The site on the Htaa protein of Modestobacter roseus posed a mixed chemical problem. An exposed strand offered backbone hydrogen bonds, but its small nonpolar patches lay among arginines and aspartates, whose charges a binder had to accommodate. All structures and binding effects described here were computed, not measured.

Target sequence: MSGTPLSPARPGPVALPALRWGVKASFLRYLARMPDGRCSVTDGADVAADRTFSFSPDGTWHLDPSVGAAVHRFRGDVRFSGHHGLLFVRIADPVLEVRGPGGVLSICGAPVDAGPPRRLPLLTFDLAPPLHPDDPGVCGHGVRARLTSAGAEVFDLVYPEGESLDDLAFPPPPAALRTAIDPPRRGRPTP

Starting minibinder, 63 residues: MKYIYQVDIINRKTGKKRIDIYWVEIDDPDDPDLDIDVDDDDGNYTIFIYNFDTGKLLGVILR

Computed backbone of the complex, before any changes:
């Protein structure tokens, strides 16, 4: 292996029901150089024909008042290991949360002590440039993603916070849902 | 030469699937000697082995 997978190869606006993500080519090359590098994909995750990881949809986009965002949940567990157990990265049950033009992909963290697992913000992303009124950047492929502070720790500090990872692909949120959760912050405009 | 294999492990009773990806240095890419680990070796697994890059099915193991 020589640095695959790469960014999603899908052209155009065809949205899949799954979340697709390749992680990062350099990370997979890093694993491939280890004598014990390994990847395991379970629980609703799969490997797509373009060699990216996919996560099954768990429902559709909806407003979640408890988080104040448009939310889309997914299922799946992708694990990377190597370096005699010193490297371990788990990407489990991703959730997309969108508030206006921005979004966060979170994952299910490992339990800490005897408590329940916590959600960890893994990536931030921008849905679209505010291009055009008729299609305000609701494209669900080629979505640029950057590692959060917590995400850097998930990757065992192989990459710093803010590092660009592979683009995301997912079913885009309906425009109505984006508008409903991103009210004007500066009060109501006067006619 | 290092080759990539995809191993699909399917529990016949539960239908649960795990995919393991291996990076292996071998001489014959069509005959990998993979040390495949299943959770419980209880005779309920069907294992498919593919060359990752080509998608070619290389073997099926009933365990």
């Amino acid at each position: 292996m020589s640095g695959t997978p790469l960014s999603p190869a899908r052209p155009g606006p065809v949205a899949l029901p799954a979340l697709r993500w390749g992680v990062k080519a350099s990370f997979l090359r890093y694993l491939a150089r280890m004598p014990d590098g390994r990847c395991s994909v379970t629980d609703g995750a799969d490997v797509a024909a373009d060699r990216t990881f996919s996560f099954s949809p768990d429902g559709t986009w909806h407003l979640d008042p408890s988080v104040g965002a448009a939310v889309h949940r997914f299922r799946g567990d992708v694990r990377f290991s190597g370096h005699h157990g010193l490297l371990f990265v788990r990407i489990a049950d991703p959730v997309l949360e969108v508030r206006g033009p921005g979004g966060v992909l979170s994952i299910c963290g490992a339990p800490v002590d005897a408590g329940p697992p916590r959600r960890l913000p893994l990536l931030t992303f921008d849905l679209a440039p505010p291009l055009h009124p008729d299609d305000p950047g609701v494209c669900g492929h080629g979505v640029r993603a950057r590692l959060t502070s917590a995400g850097a720790e998930v990757f065992d500090l192989v990459y710093p916070e803010g590092e660009s990872l592979d683009d995301l692909a997912f079913p885009p949120p309906p425009a109505a849902l984006r508008t409903a959760i991103d009210p004007p912050r500066r009060g109501r405009p006067t006619p | 030469m290092k080759y990539i294999y995809q191993v699909d492990i399917i529990n016949r009773k539960t239908g649960k699937k795990r995919i393991d990806i291996y990076w292996v240095e071998i001489d014959d890419p069509d005959d990998p000697d993979l040390d495949i680990d299943v959770d419980d070796d209880d005779g309920n697994y069907t294992i498919f082995i593919y060359n990752f890059d080509t998608g070619k099915l290389l073997g099926v193991i009933l365990r």

At the start, the binder's second strand ran alongside the target's, with binder Ile19 and Ile21 making backbone hydrogen bonds to target Val41 and Cys39.

## Mutant 1

With R18L and I19T, predicted affinity was far lower than for the starting design. On the binder's second strand, Leu18 still rested on target Thr42 and removed a positive charge near target Arg38. Thr19 kept the backbone bond but lost isoleucine's packing against target Asp46 and Val47. The smaller, more polar threonine may have cost more than the charge relief returned.

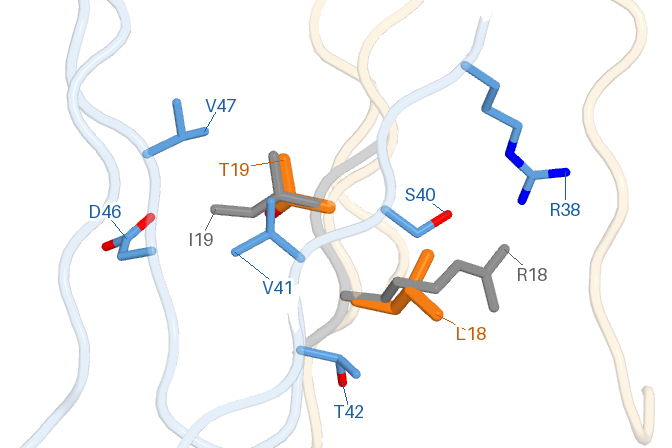
R18L and I19T near target Arg38, Val41, Thr42, Asp46 and Val47, with old side chains gray, new ones orange and target residues blue. Only one of the repeated predictions is pictured each time, with dashes for its possible hydrogen bonds; the text follows the consensus of the predictions, so the two can differ.

## Mutant 2

Carrying E25V and D53E, the binder was predicted to be impaired in binding. Binder position 25 had no steady target contact either way. In a binder loop, Asp53 had made a salt bridge and a backbone hydrogen bond to target Arg51, and Glu53 made neither. The charge was unchanged, so side-chain length probably mattered.

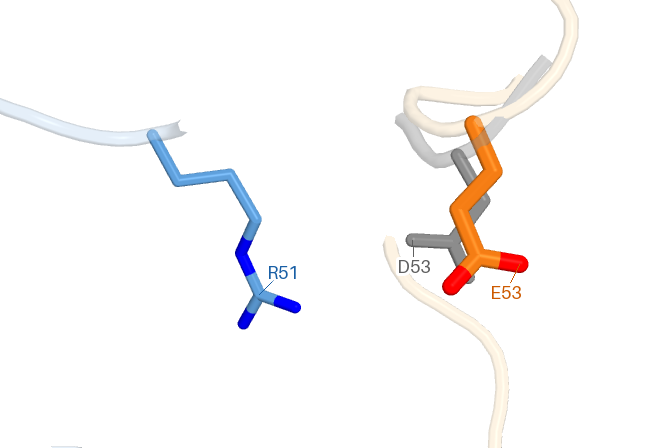
D53E beside target Arg51.

## Mutant 3

K2I and I4F, both on the binder's first strand, gave a much looser modelled hold. Lys2 had hydrogen-bonded to the backbone of target Ala32, which Ile2, lacking a side-chain donor, only grazed. Phe4 gained packing on target Arg51, but the pose shifted, and binder Tyr22 and Trp23 lost packing on target Arg38 and Cys39, respectively.

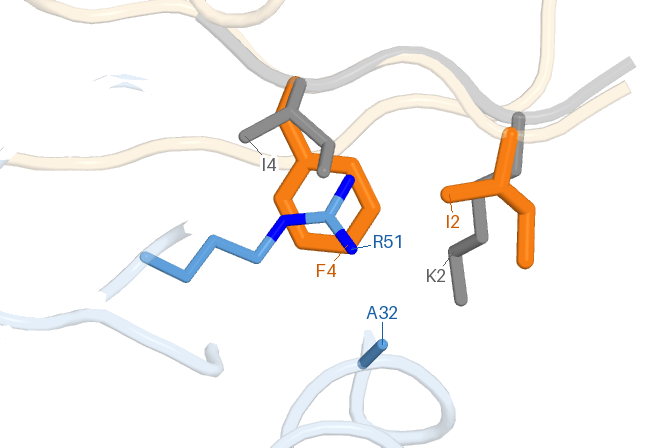
K2I and I4F near target Ala32 and Arg51, with the old binder laid onto the new pose.

## Mutant 4

Modelling K17N, I19V and I21Q suggested far poorer binding, and no reliable complex emerged. Binder Lys17 had formed a salt bridge with target Asp46, while the two isoleucines had covered target Asp46, Val47 and Cys39. Removing a charge and reducing nonpolar cover together may have undermined the strand pairing.

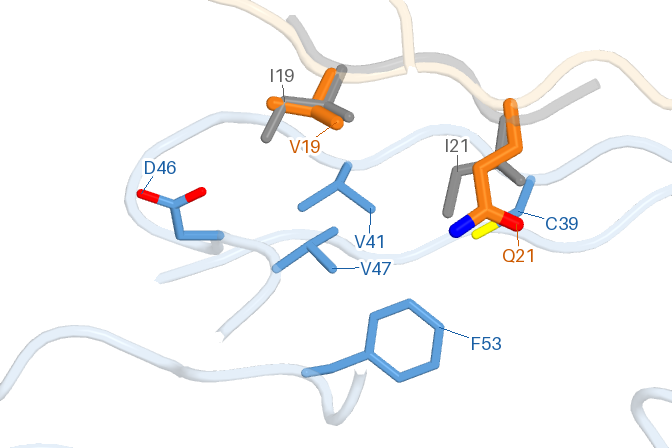
I19V and I21Q laid onto the earlier pose, near target Cys39, Val41, Asp46 and Val47.

## Mutant 5

Following K2Y and W23R, the complex was predicted to be much less stable, with no dependable pose. Binder Trp23 had spread across target Ala32, Gly37, Arg38 and Cys39. Arginine would replace that broad ring with a like charge beside target Arg38, while Tyr2 might not reproduce lysine's hydrogen bond.

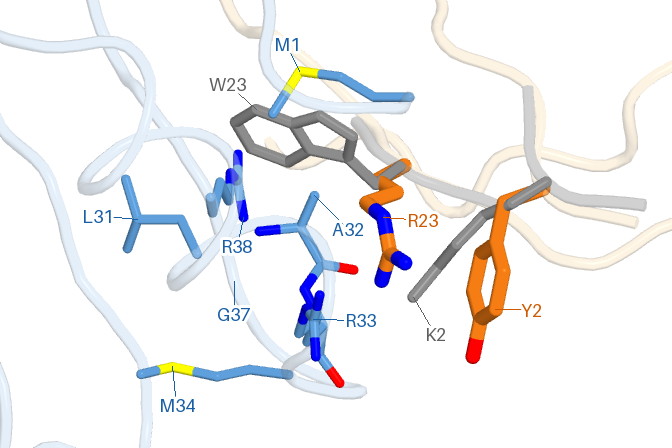
K2Y and W23R laid onto the earlier pose, near target Ala32, Gly37 and Arg38.

## Mutant 6

For R18Q and D20P, expected affinity fell sharply, and the binder could not be placed with confidence. Binder Arg18 had lain against target Thr42, and binder Asp20 had bonded to target Arg38 and Ser40. Proline lacks both the carboxylate and a backbone NH, so it plausibly distorted the pairing strand as well.

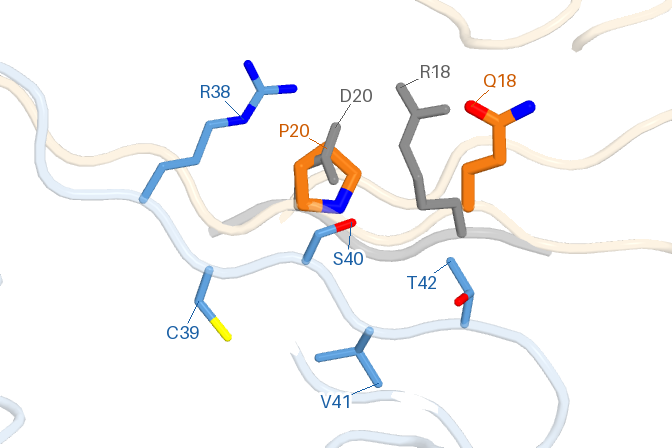
R18Q and D20P laid onto the earlier pose, near target Arg38, Ser40 and Thr42.

## Mutant 7

With Q6N and K17E, the binder was heavily impaired in predicted binding, and its position was uncertain. Binder Gln6 had only brushed target Val47. The likelier cause was Glu17, which would turn the binder's salt bridge with target Asp46 into a meeting of two acids.

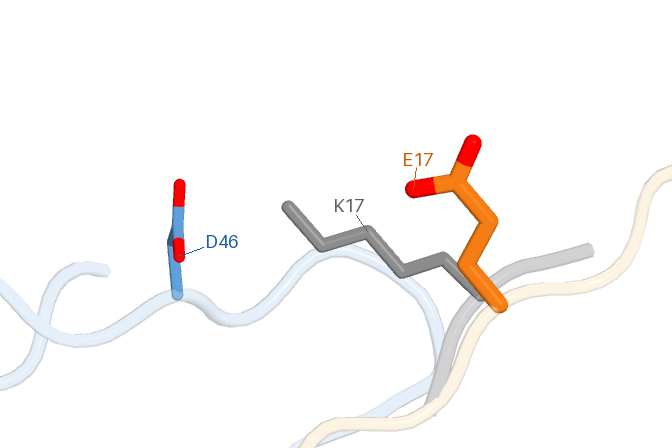
K17E beside target Asp46.

## Mutant 8

K16E and R18M greatly loosened the computed hold, leaving no trustworthy pose. Binder Lys16 had made no steady target contact, and methionine should have eased binder Arg18's repulsion from target Arg38. The old contacts did not explain this result.

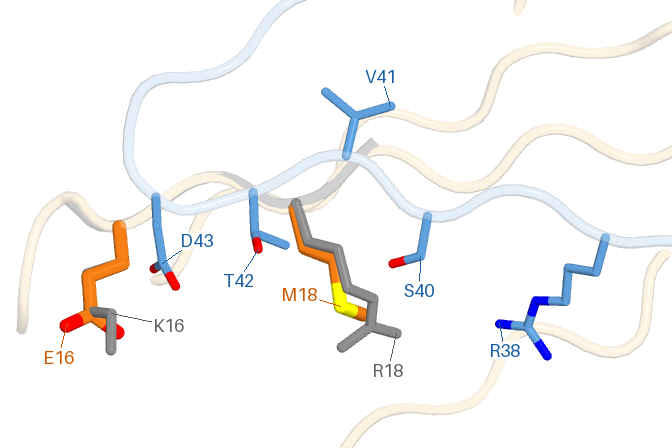
K16E and R18M laid onto the earlier pose, near target Arg38, Thr42 and Asp43.

## Mutant 9

The models of I21Y and F52W pointed to much poorer binding and gave no convincing arrangement. Binder Ile21 had fitted against target Cys39, and binder Phe52, in a loop, against target Val47 and Arg51. Either larger side chain may have crowded the interface.

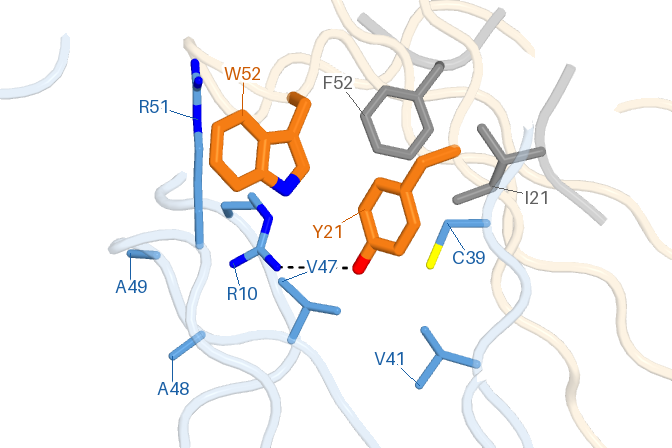
I21Y and F52W near target Cys39, Val47 and Arg51.

## Mutant 10

After I4E, N44D and I61K, the modelled complex was far more stable. Binder Ile4 had made no steady target contact, whereas Glu4 formed a salt bridge with target Arg51. Binder positions 44 and 61 remained out of steady contact. Elsewhere, binder Gln6 and Tyr50 gained packing on target Arg10, and Phe52 on target Ala49, while Trp23 left target Cys39.

A second acid at target Arg51 was the most direct explanation, although the changes were not tested separately. All three were carried forward in the new best design so far.

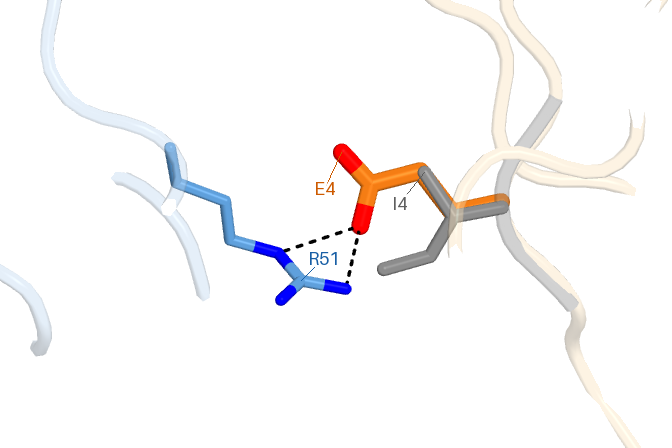
I4E beside target Arg51, with the old binder laid onto the new pose.

## Mutant 11

With G43A and L62E, predicted affinity was higher than for the best design so far. Neither binder position, in a loop and the fourth strand respectively, touched the target steadily before or after. The contacts offered no explanation, though an effect on the binder's own fold was possible. Both changes were kept.

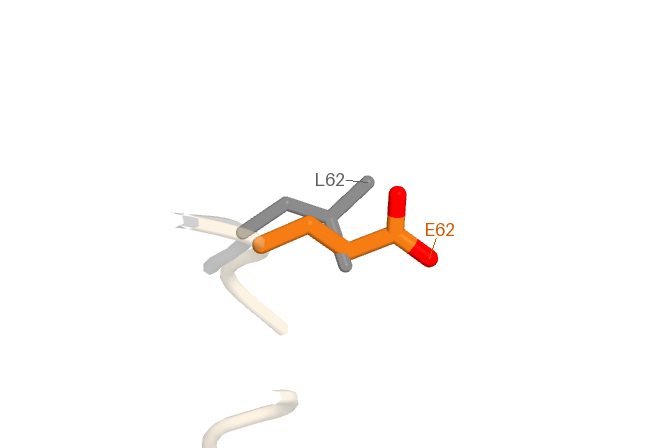
L62E, with no target residue close enough to be drawn.

## Mutant 12

Carrying E4Q and R18Q, the binder was expected to bind far less well than the best design so far. Gln18 still packed on target Thr42, but neutral Gln4 lost the salt bridge to target Arg51. Binder Phe52 came away from target Arg10 and Ala49, and Tyr22 lost a hydrogen bond to target Arg38. Regaining binder Lys17's salt bridge with target Asp46 apparently did not compensate.

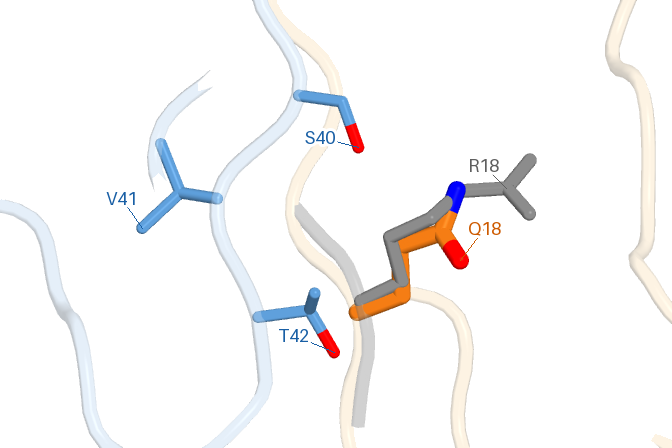
R18Q near target Ser40, Val41 and Thr42.

## Mutant 13

E4R and N51V made the predicted hold much looser. Binder Arg4 found no steady partner, consistent with repulsion from target Arg51. On the binder's third strand, Val51 lost asparagine's faint contact with target Arg10, and neighboring Phe52 again left target Arg10 and Ala49. Salt bridges returned at target Asp46 and Arg38 without rescuing the mutant.

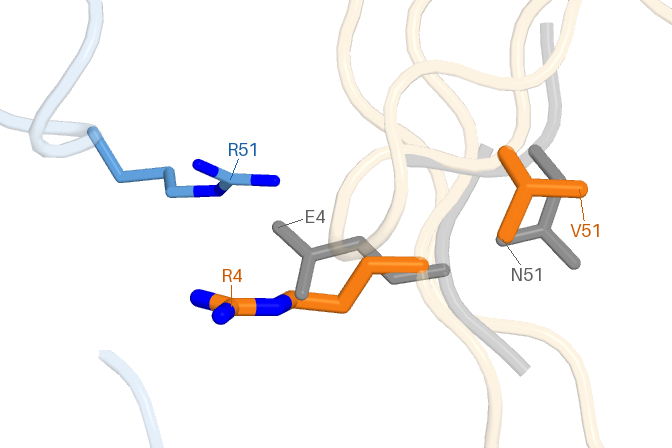
E4R and N51V near target Arg51.

## Mutant 14

Calculations on E4D, I19R and I21Y suggested far poorer binding, with no credible docking. Binder Asp4 retained the charge but shortened the reach toward target Arg51. Arg19 and Tyr21 replaced both strand-pairing isoleucines with bulkier, more polar side chains, probably a poor fit over target Val47 and Cys39.

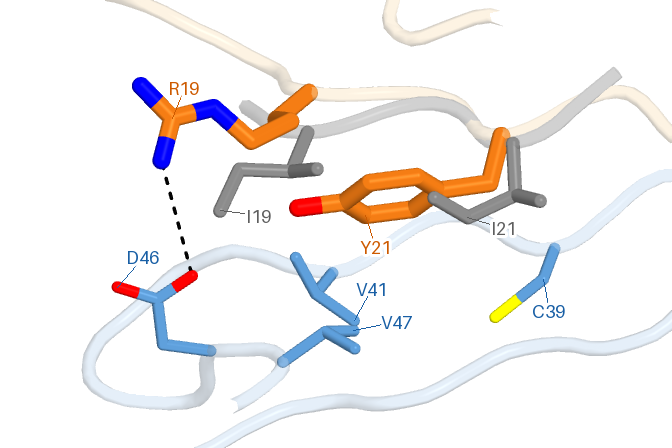
I19R and I21Y near target Cys39, Val41, Asp46 and Val47.

## Mutant 15

Following E4Q and L57A, the complex was predicted to be less stable. This time binder Gln4 hydrogen-bonded to target Arg51, in place of the salt bridge. In a binder loop, Ala57 lost leucine's packing on target Ser7, and binder Lys2, Tyr22 and Phe52 each lost a contact. The decline was milder than in mutant 12, perhaps because a link to target Arg51 survived at position 4.

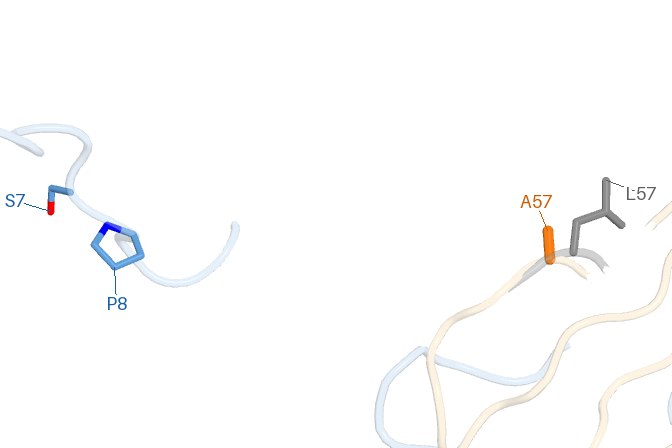
L57A near target Ser7 and Pro8.

## What the target wants

The best design overall was mutant 11, carrying I4E, G43A, N44D, I61K and L62E. Its interface was confidently modelled, and its predicted binding far exceeded that of the start.

Final sequence: MKYEYQVDIINRKTGKKRIDIYWVEIDDPDDPDLDIDVDDDDADYTIFIYNFDTGKLLGVKER

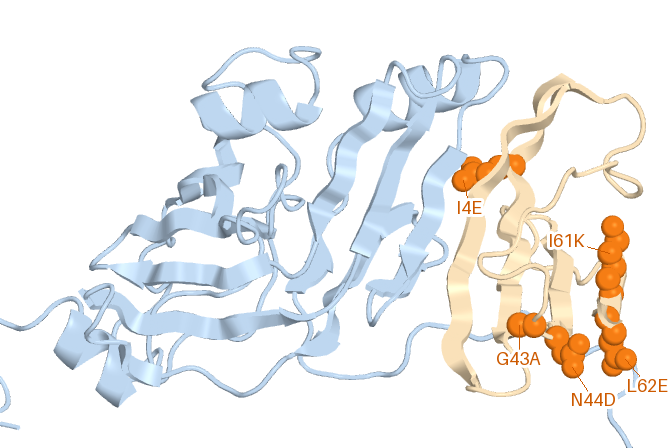
The final complex, with the target pale blue, the binder pale orange and side chains that differ from the start as orange spheres.

The predictions favored a binder strand paired with target Cys39 and Val41, with isoleucines at binder positions 19 and 21 covering target Val47 and Cys39. Along that strand, the favored design retained Lys17 and Arg18 at target Thr42, Asp20 at target Ser40, and Tyr22 at target Arg38. Binder Trp23 supplied a broad ring near the target helix, and Lys2 a donor for the backbone of target Ala32 and Met34.

At target Arg51, the models preferred two acids, binder Glu4 and Asp53, with Phe52 packed alongside. Binder Gln6 and Tyr50 against target Arg10, and Leu57 against target Ser7, extended the interface.

Because changes always came in groups, these preferences remained inferences. The predictions argued against proline in the pairing strand, replacing its isoleucines or Trp23, putting an acid at binder position 17, lengthening Asp53, or removing or reversing the negative charge at binder position 4.